Interviewer: On this aldo/keto reductase from Actinomycetes, a binder has to cover greasy side chains set among charged ones, burying the former without stranding the latter. Our candidate is a helical minibinder of 63 residues.

The target's sequence: MHRPDLGVVLGLYRAEHRRDLLEGALNLGIRALDTSFNYLDFASHRTLAQVAGDLLPQFTISTKIGFFPRDKQAHHSLEPDRLREAAEQTAEDLERAPDVLLLHNPESSLAHPPTDKAREVLAEAFGALAQAAEDGLCGQWGLSTWKPLPLLSAVGPDTAKPDVLMTRAGLLVDAATLRAGEELAAALRIEPEGRWGMSPFGGDGQHRIWNVFDATMFLDRDQEASNLQAALRVAFEVPAVARVAVGTGNVHHLKELADAVTLRLDQARLSNYRAVINERRS

The starting binder: MTQYEELVKLAKEAAEIYGIEDPEKAVRQAVRIMGTDDAEKLPEEDFQKILRSFKKALDKHKN

This is the structural model for those sequences.
């Protein structure tokens, strides 16, 4: 009998893709992986198939396309033909279609304020992923973003409806970003199950703040928890998401993260925090 | 000293120890966790929780 889905997704950003890490995840009931076409110098998908091909059927796999090798450096592109080629290469290298294919940080090619052309570019990129899903190259499709506000300005009534939106989650995400992410999810009509979080500890360079910032203040009484366990637990609620992608190369950390999903939050404090986030300051 | 000033004083000390770039941001985020943007509106209980968190971080380093 399989354990229920914990909502924790093992993110492979900057990970070595080790078999023992993947086995440890499965033993703990973490049955979801998130990776990207560009991880490990564009070798992530092949590496997973080589190292753990026999384990991959036990995982729900999400991956991302949008960063490409060109000449001697990576670059971001929303060109539909490039996205289609990456989707095909992904399925070939993984030796299976990913369960979810995400457009990776599309704001990276929409750095200008939105124009009619920017809206068309985004709509065509969404169309390419939707077509890839219809063709069986992935199960579901969606997007991940670090900066939802530029995307909110570029989506419109003709934008294809994605299944999944992955945004930054947790206590270190500023209020404007959290609001824009929730507004984008609403504008794209993303169902609750398709709303995912990432980077619950703030991403690169933010680890030191957890020596000072005490997330356990969000917990109900009578619980023993580490600061990072509390931070992960809150990340499921700020914004409210069905899944959170989190990276670690340490199997013992995986157990702590798996245990965190059952922590009980102080609901009054959570409600007050959400209210503060939704207020605007002049 | 205001409540904000007390928190920032401790946060700056912790920031020097732990290499935190923006101690005032850490204070603002902690205050928001308690349900307000204004440290002076913190109930005494919530203010003391934040204060103890910063003091604990300082004491942990001294050991």

How do they meet?

Designer: Every structure and outcome here is a computer prediction, and none is a measurement. The binder's first helix and the following loop lie against target R208, I209, N211 and V212. Its second helix covers target F213, M217, F218, Y273 and V276, and its third brings D46 into a salt bridge with target R269. Each design is compared with the reference, the best binder so far.

Interviewer: Is K49W, in the binder's third helix, likely to gain or lose affinity?

Designer: It is predicted to lose a great deal. K49 sits near target R269, so removing its positive charge might seem helpful, but with tryptophan the model finds no reliable binding arrangement. The rigid ring may suit this polar spot poorly. We keep lysine.

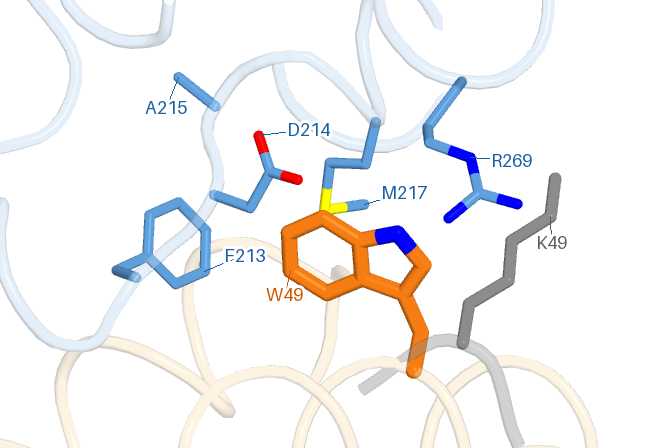
K49W near target M217 and R269, with the old side chain in gray, the new one in orange and target residues in blue. Here and below, any dashes link polar atoms that lie close in one sampled model; only those that persist from model to model count as bonds in the text.

Interviewer: A26Y, in the second helix: good idea or bad for binding?

Designer: Good, as predicted affinity rises. Alanine touches target I209, while tyrosine rests on V212 and the binder shifts. Binder R32 gains a salt bridge to target E279, though some contacts go, including binder Q29's hydrogen bond to the target backbone. The larger ring plausibly covers this hydrophobic surface better. This becomes the reference.

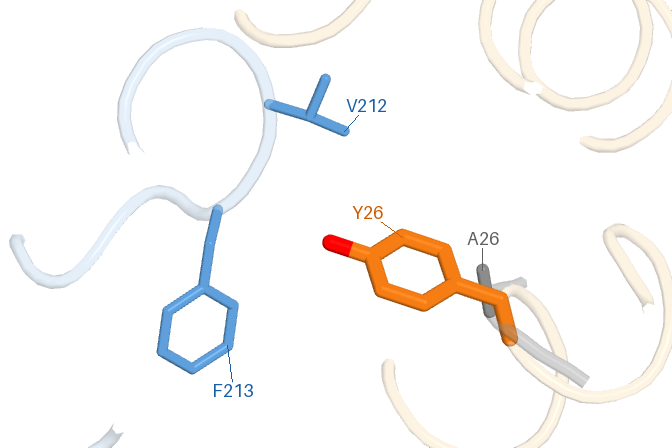
A26Y beside target V212 and F213, with the old binder laid onto the new pose.

Interviewer: How would K25E, next door, change engagement with the target?

Designer: It sharply weakens predicted engagement. Binder K25 is close to target R281, and reversing the charge should turn repulsion into attraction, yet no convincing complex emerges. The contacts don't explain that. Lysine stays.

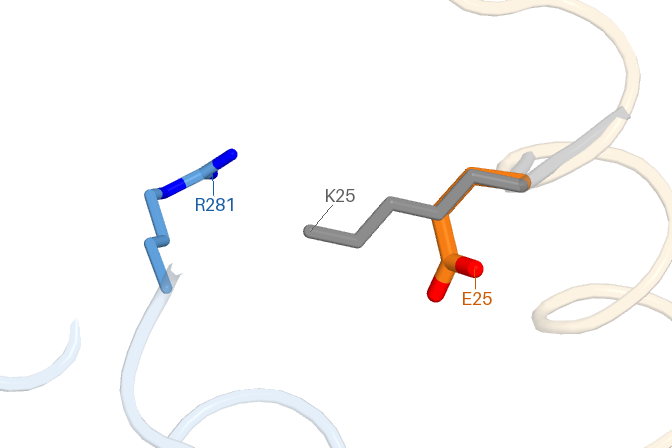
K25E and target R281, with the variant laid onto the earlier design's pose.

Interviewer: What does I33V, further along that helix, do to affinity?

Designer: Nothing discernible in the prediction. Like isoleucine, valine nestles against target M217, F218 and Y273, and the backbone still hydrogen-bonds to target N272. Binder Y26 and K49 lose contacts, but the smaller branched side chain seems sufficient here. The reference keeps isoleucine.

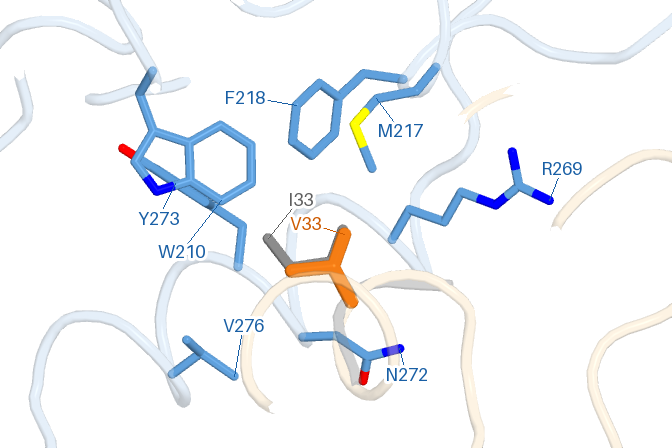
I33V among target M217, F218, N272 and Y273.

Interviewer: Suppose the second helix takes R32F. Is binding predicted to drop?

Designer: Yes, steeply. Arginine lays its chain against target V276 and pairs its charge with E279. Phenylalanine has no polar group to offer, and the binder no longer finds a dependable placement. This design alone can't tell us whether the missing charge is responsible. R32 stays.

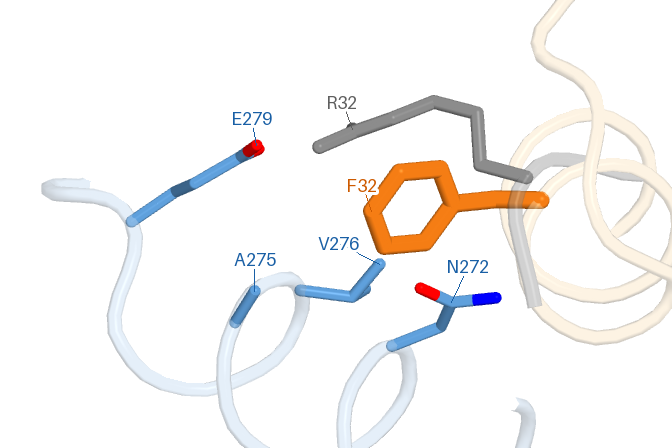
R32F near target V276 and E279, with the variant laid onto the earlier design's pose.

Interviewer: Is I17V, in the first helix, likely to strengthen binding?

Designer: No, it is predicted to be neutral. I17 hydrogen-bonds to target R208 through its backbone. Valine makes no lasting contact, and binder Y18 also lets go of R208, which suggests these peripheral contacts contribute little. The reference is unchanged.

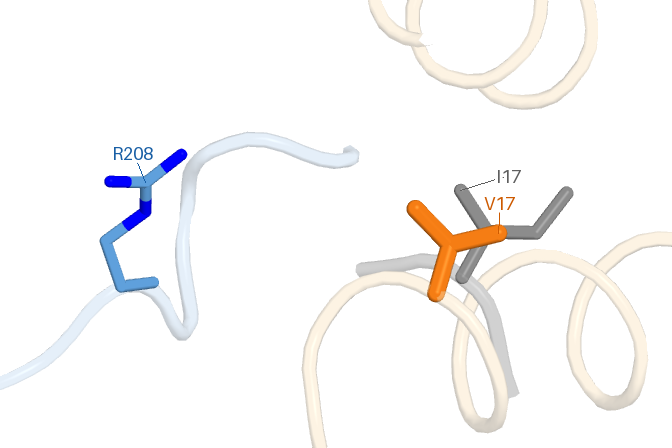
I17V beside target R208.

Interviewer: Would I20R, in the loop after that helix, gain or lose affinity?

Designer: Neither, as predicted affinity holds. Isoleucine only grazes target V212, whereas arginine hydrogen-bonds to the backbone of target H207. The binder shifts, so its Y18 and Y26 leave V212 while its Q29 and I33 meet target W210. The gains and losses may cancel. We keep I20.

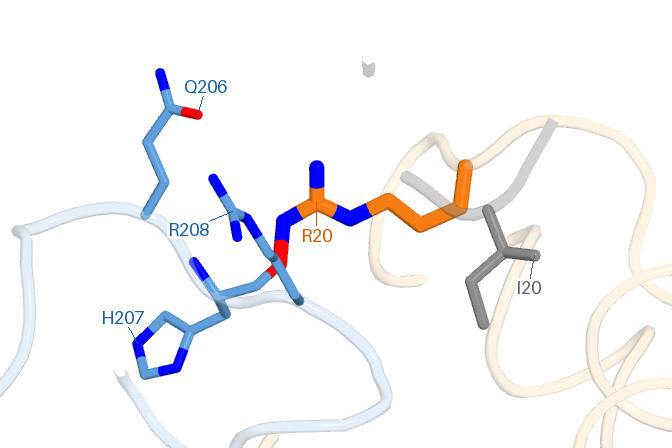
I20R near target Q206, H207 and R208, with the old binder laid onto the new pose.

Interviewer: And G35F, in the loop after the second helix: good idea or bad?

Designer: Bad, with a large predicted drop. Glycine just brushes target N272, and with phenylalanine there is no trustworthy docking. Glycine allows backbone angles that other residues resist, so the ring could strain the turn or simply lack room. Glycine remains.

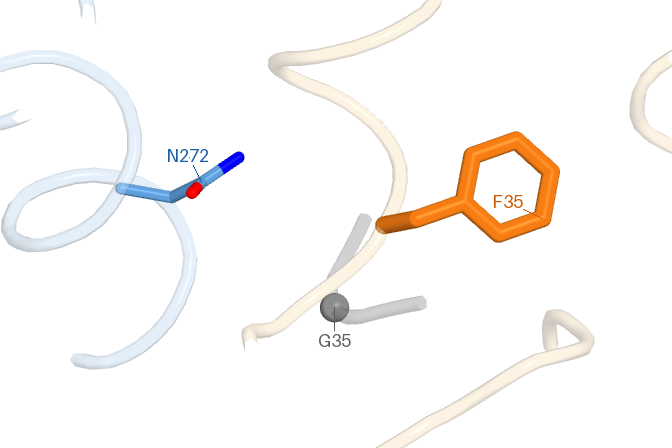
G35F next to target N272.

Interviewer: How would Q29W, in the second helix, alter engagement?

Designer: Predicted engagement is about the same. Glutamine leans on target V276, and tryptophan adds I277. Binder I20 and Y26 pick up target I209, but Y26 loses V212 and binder S53 loses its hydrogen bond to that residue's backbone. The extra bulk appears to trade contacts without a net gain, so it isn't kept.

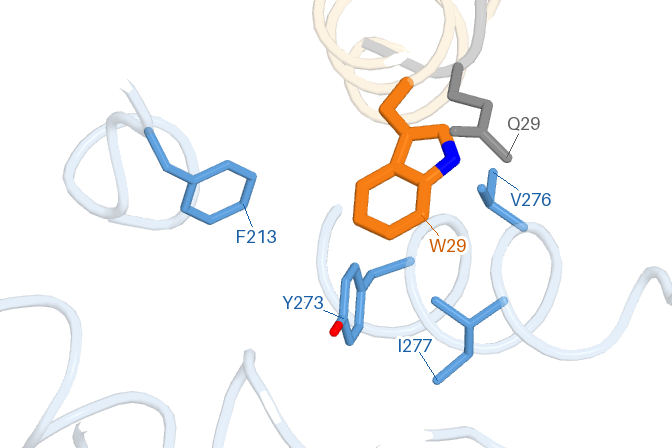
Q29W beside target V276 and I277.

Interviewer: What is the effect of Q29L on affinity?

Designer: Predicted affinity increases. Leucine keeps target V276 and adds F213 and Y273. Binder I33 also reaches F213, although binder Y18 and M34 lose contacts. Since tryptophan brings no benefit here, I infer that fit matters as well as greasiness, with leucine's compact shape suiting the space by those aromatic rings. This is the new reference.

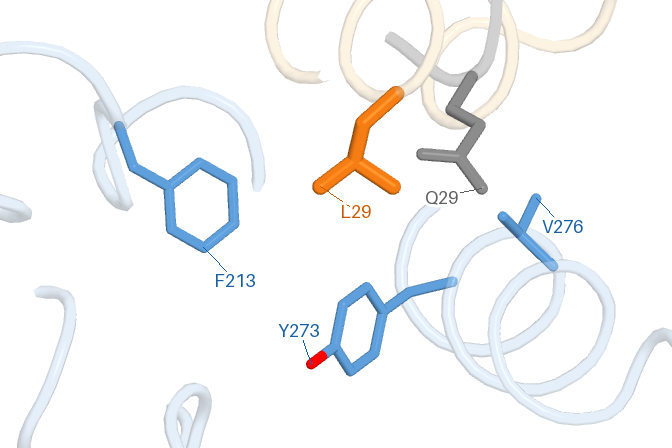
Q29L against target F213, Y273 and V276.

Interviewer: Assume the neighbouring position takes A30Y. Is binding predicted to fall?

Designer: No, it is predicted to rise. Alanine touches only target M217. Tyrosine lies against both M217 and F213 and hydrogen-bonds to the target backbone at V212 and D214. Binder Y26 gains F213 too, while I33 gives up F213 and M217. Tyrosine seems suited to covering nonpolar surface while satisfying backbone groups beside it. The reference now includes Y30.

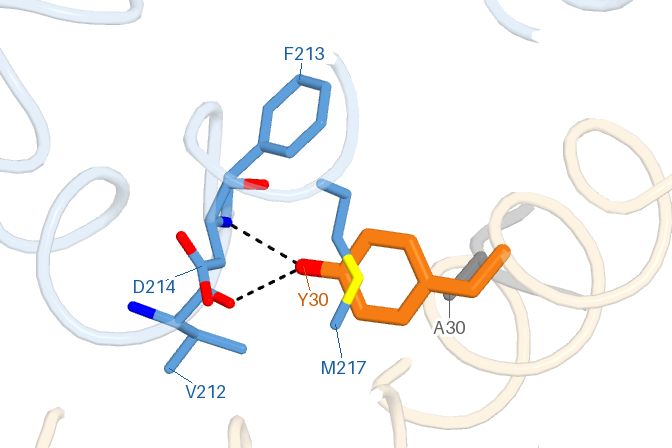
A30Y among target V212, F213, D214 and M217.

Interviewer: Is R32Y likely to strengthen binding?

Designer: No, predicted binding stays level. Tyrosine keeps target V276 and adds N272, but gives up the salt bridge to E279. That bridge is therefore dispensable in this reference, and lost charge alone is a weak explanation for the phenylalanine result. A polar tip may matter, though the reference has also changed since that design. We retain arginine.

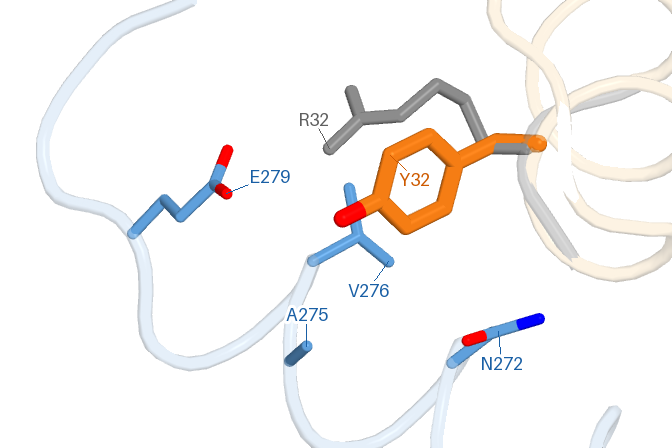
R32Y near target N272, V276 and E279.

Interviewer: Does I50L, in the third helix, stand to gain or lose affinity?

Designer: It is predicted to lose heavily. Isoleucine rests on target M217, while leucine has no stable contact with the target. Binder I33 picks up M217, but Y26 loses target I209 and F213, and I20 loses R208. These side chains are isomers, so the branch position probably matters, perhaps for how the binder's helices sit together. I50 stays.

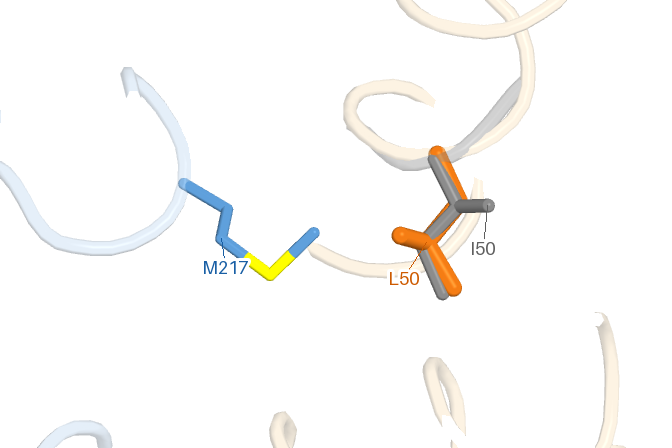
I50L beside target M217.

Interviewer: Y18F, back in the first helix: good idea or bad?

Designer: Neither, since predicted binding holds steady. Both rings sit against target N211 and V212, so the hydroxyl appears to add little here. The reference keeps tyrosine.

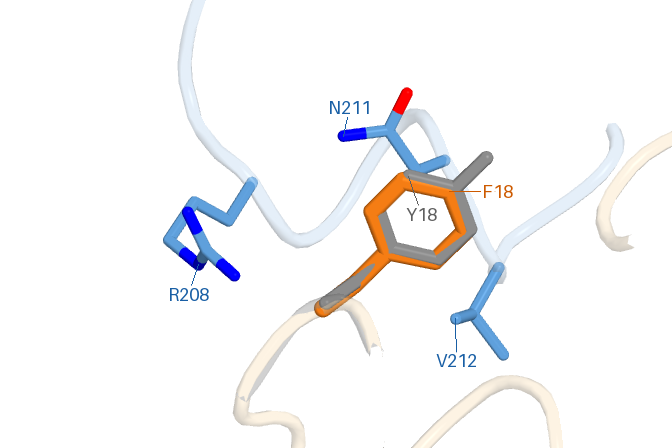
Y18F near target R208, N211 and V212.

Interviewer: How would Y30M change engagement?

Designer: It weakens predicted engagement. Methionine still touches target F213 and M217, but the hydrogen bonds to the V212 and D214 backbone disappear. Binder Y26 also loses target I209 and V212, while the first helix gains contacts with R208. With alanine and methionine both behind tyrosine, the hydrogen bonds probably help, though these designs don't separate them from the ring's shape. Y30 stays.

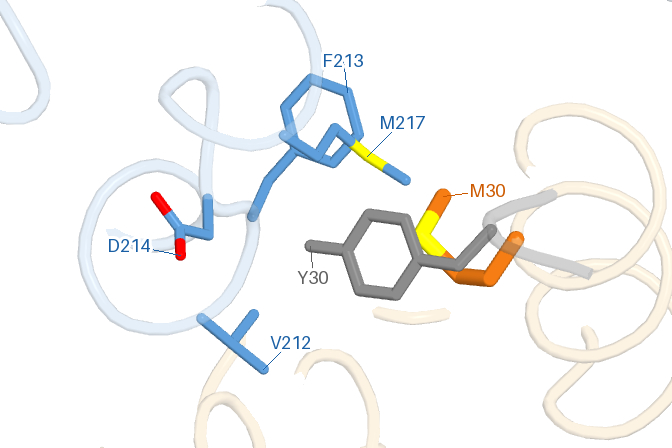
Y30M among target V212, F213, D214 and M217.

Interviewer: What effect does the loop substitution I20L have on affinity?

Designer: None that the prediction can distinguish. Leucine touches target R208, I209 and V212, just as isoleucine does. The loop apparently accommodates either shape, unlike position 50. The reference stands.

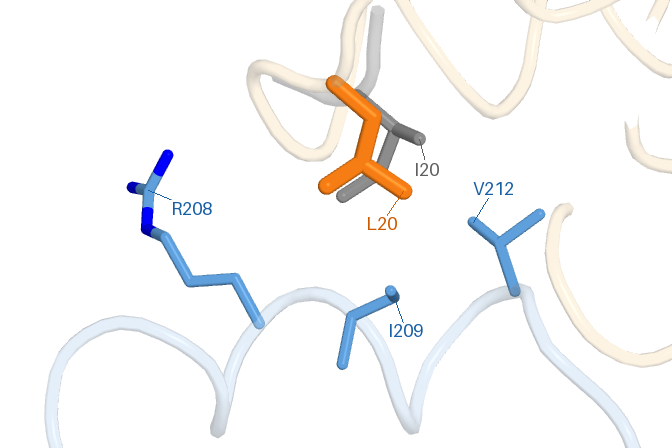
I20L against target R208, I209 and V212.

Interviewer: Which design comes out best overall?

Designer: The one carrying A26Y, Q29L and A30Y. It is predicted to bind far better than the starting binder, and its interface is modelled with confidence.

Its sequence: MTQYEELVKLAKEAAEIYGIEDPEKYVRLYVRIMGTDDAEKLPEEDFQKILRSFKKALDKHKN

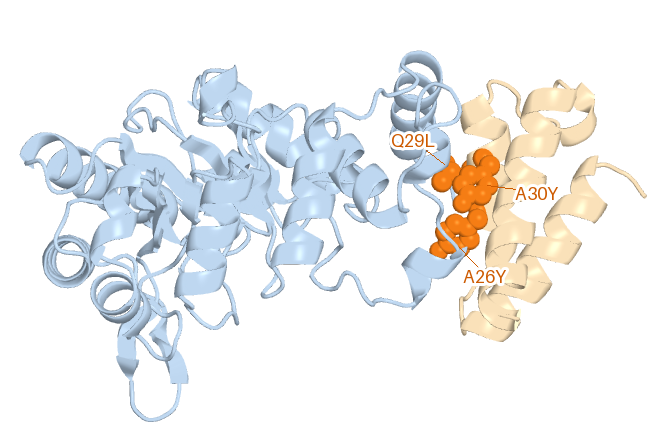
The whole final complex, with the target in pale blue, the binder in pale orange and the side chains that differ from the start as orange spheres.

Interviewer: So what does this target want from a binder?

Designer: The predictions favor a second helix that closely covers the hydrophobic surface around target F213. That means an aromatic ring at binder position 26 over target I209, V212 and F213, and leucine at 29 against F213 and Y273. At 30 they favor tyrosine, which combines packing on F213 and M217 with hydrogen bonds to the target backbone. A branched hydrophobic residue at 33 extends the cover to target F218, and isoleucine at 50 supports it at M217.

The margins look more forgiving. Binder position 18 accepts either ring tried, 20 takes isoleucine, leucine or arginine, and 32 takes arginine or tyrosine. Binder D46 pairs with target R269 and, in the final model, K49 pairs with target D222.

The predictions argue against tryptophan at 49, phenylalanine at 32 or 35, methionine at 30, leucine at 50 and glutamate at 25. Removing an apparent charge repulsion is no guarantee of a predicted gain here, and added bulk is favored only where its shape and polarity suit the target surface.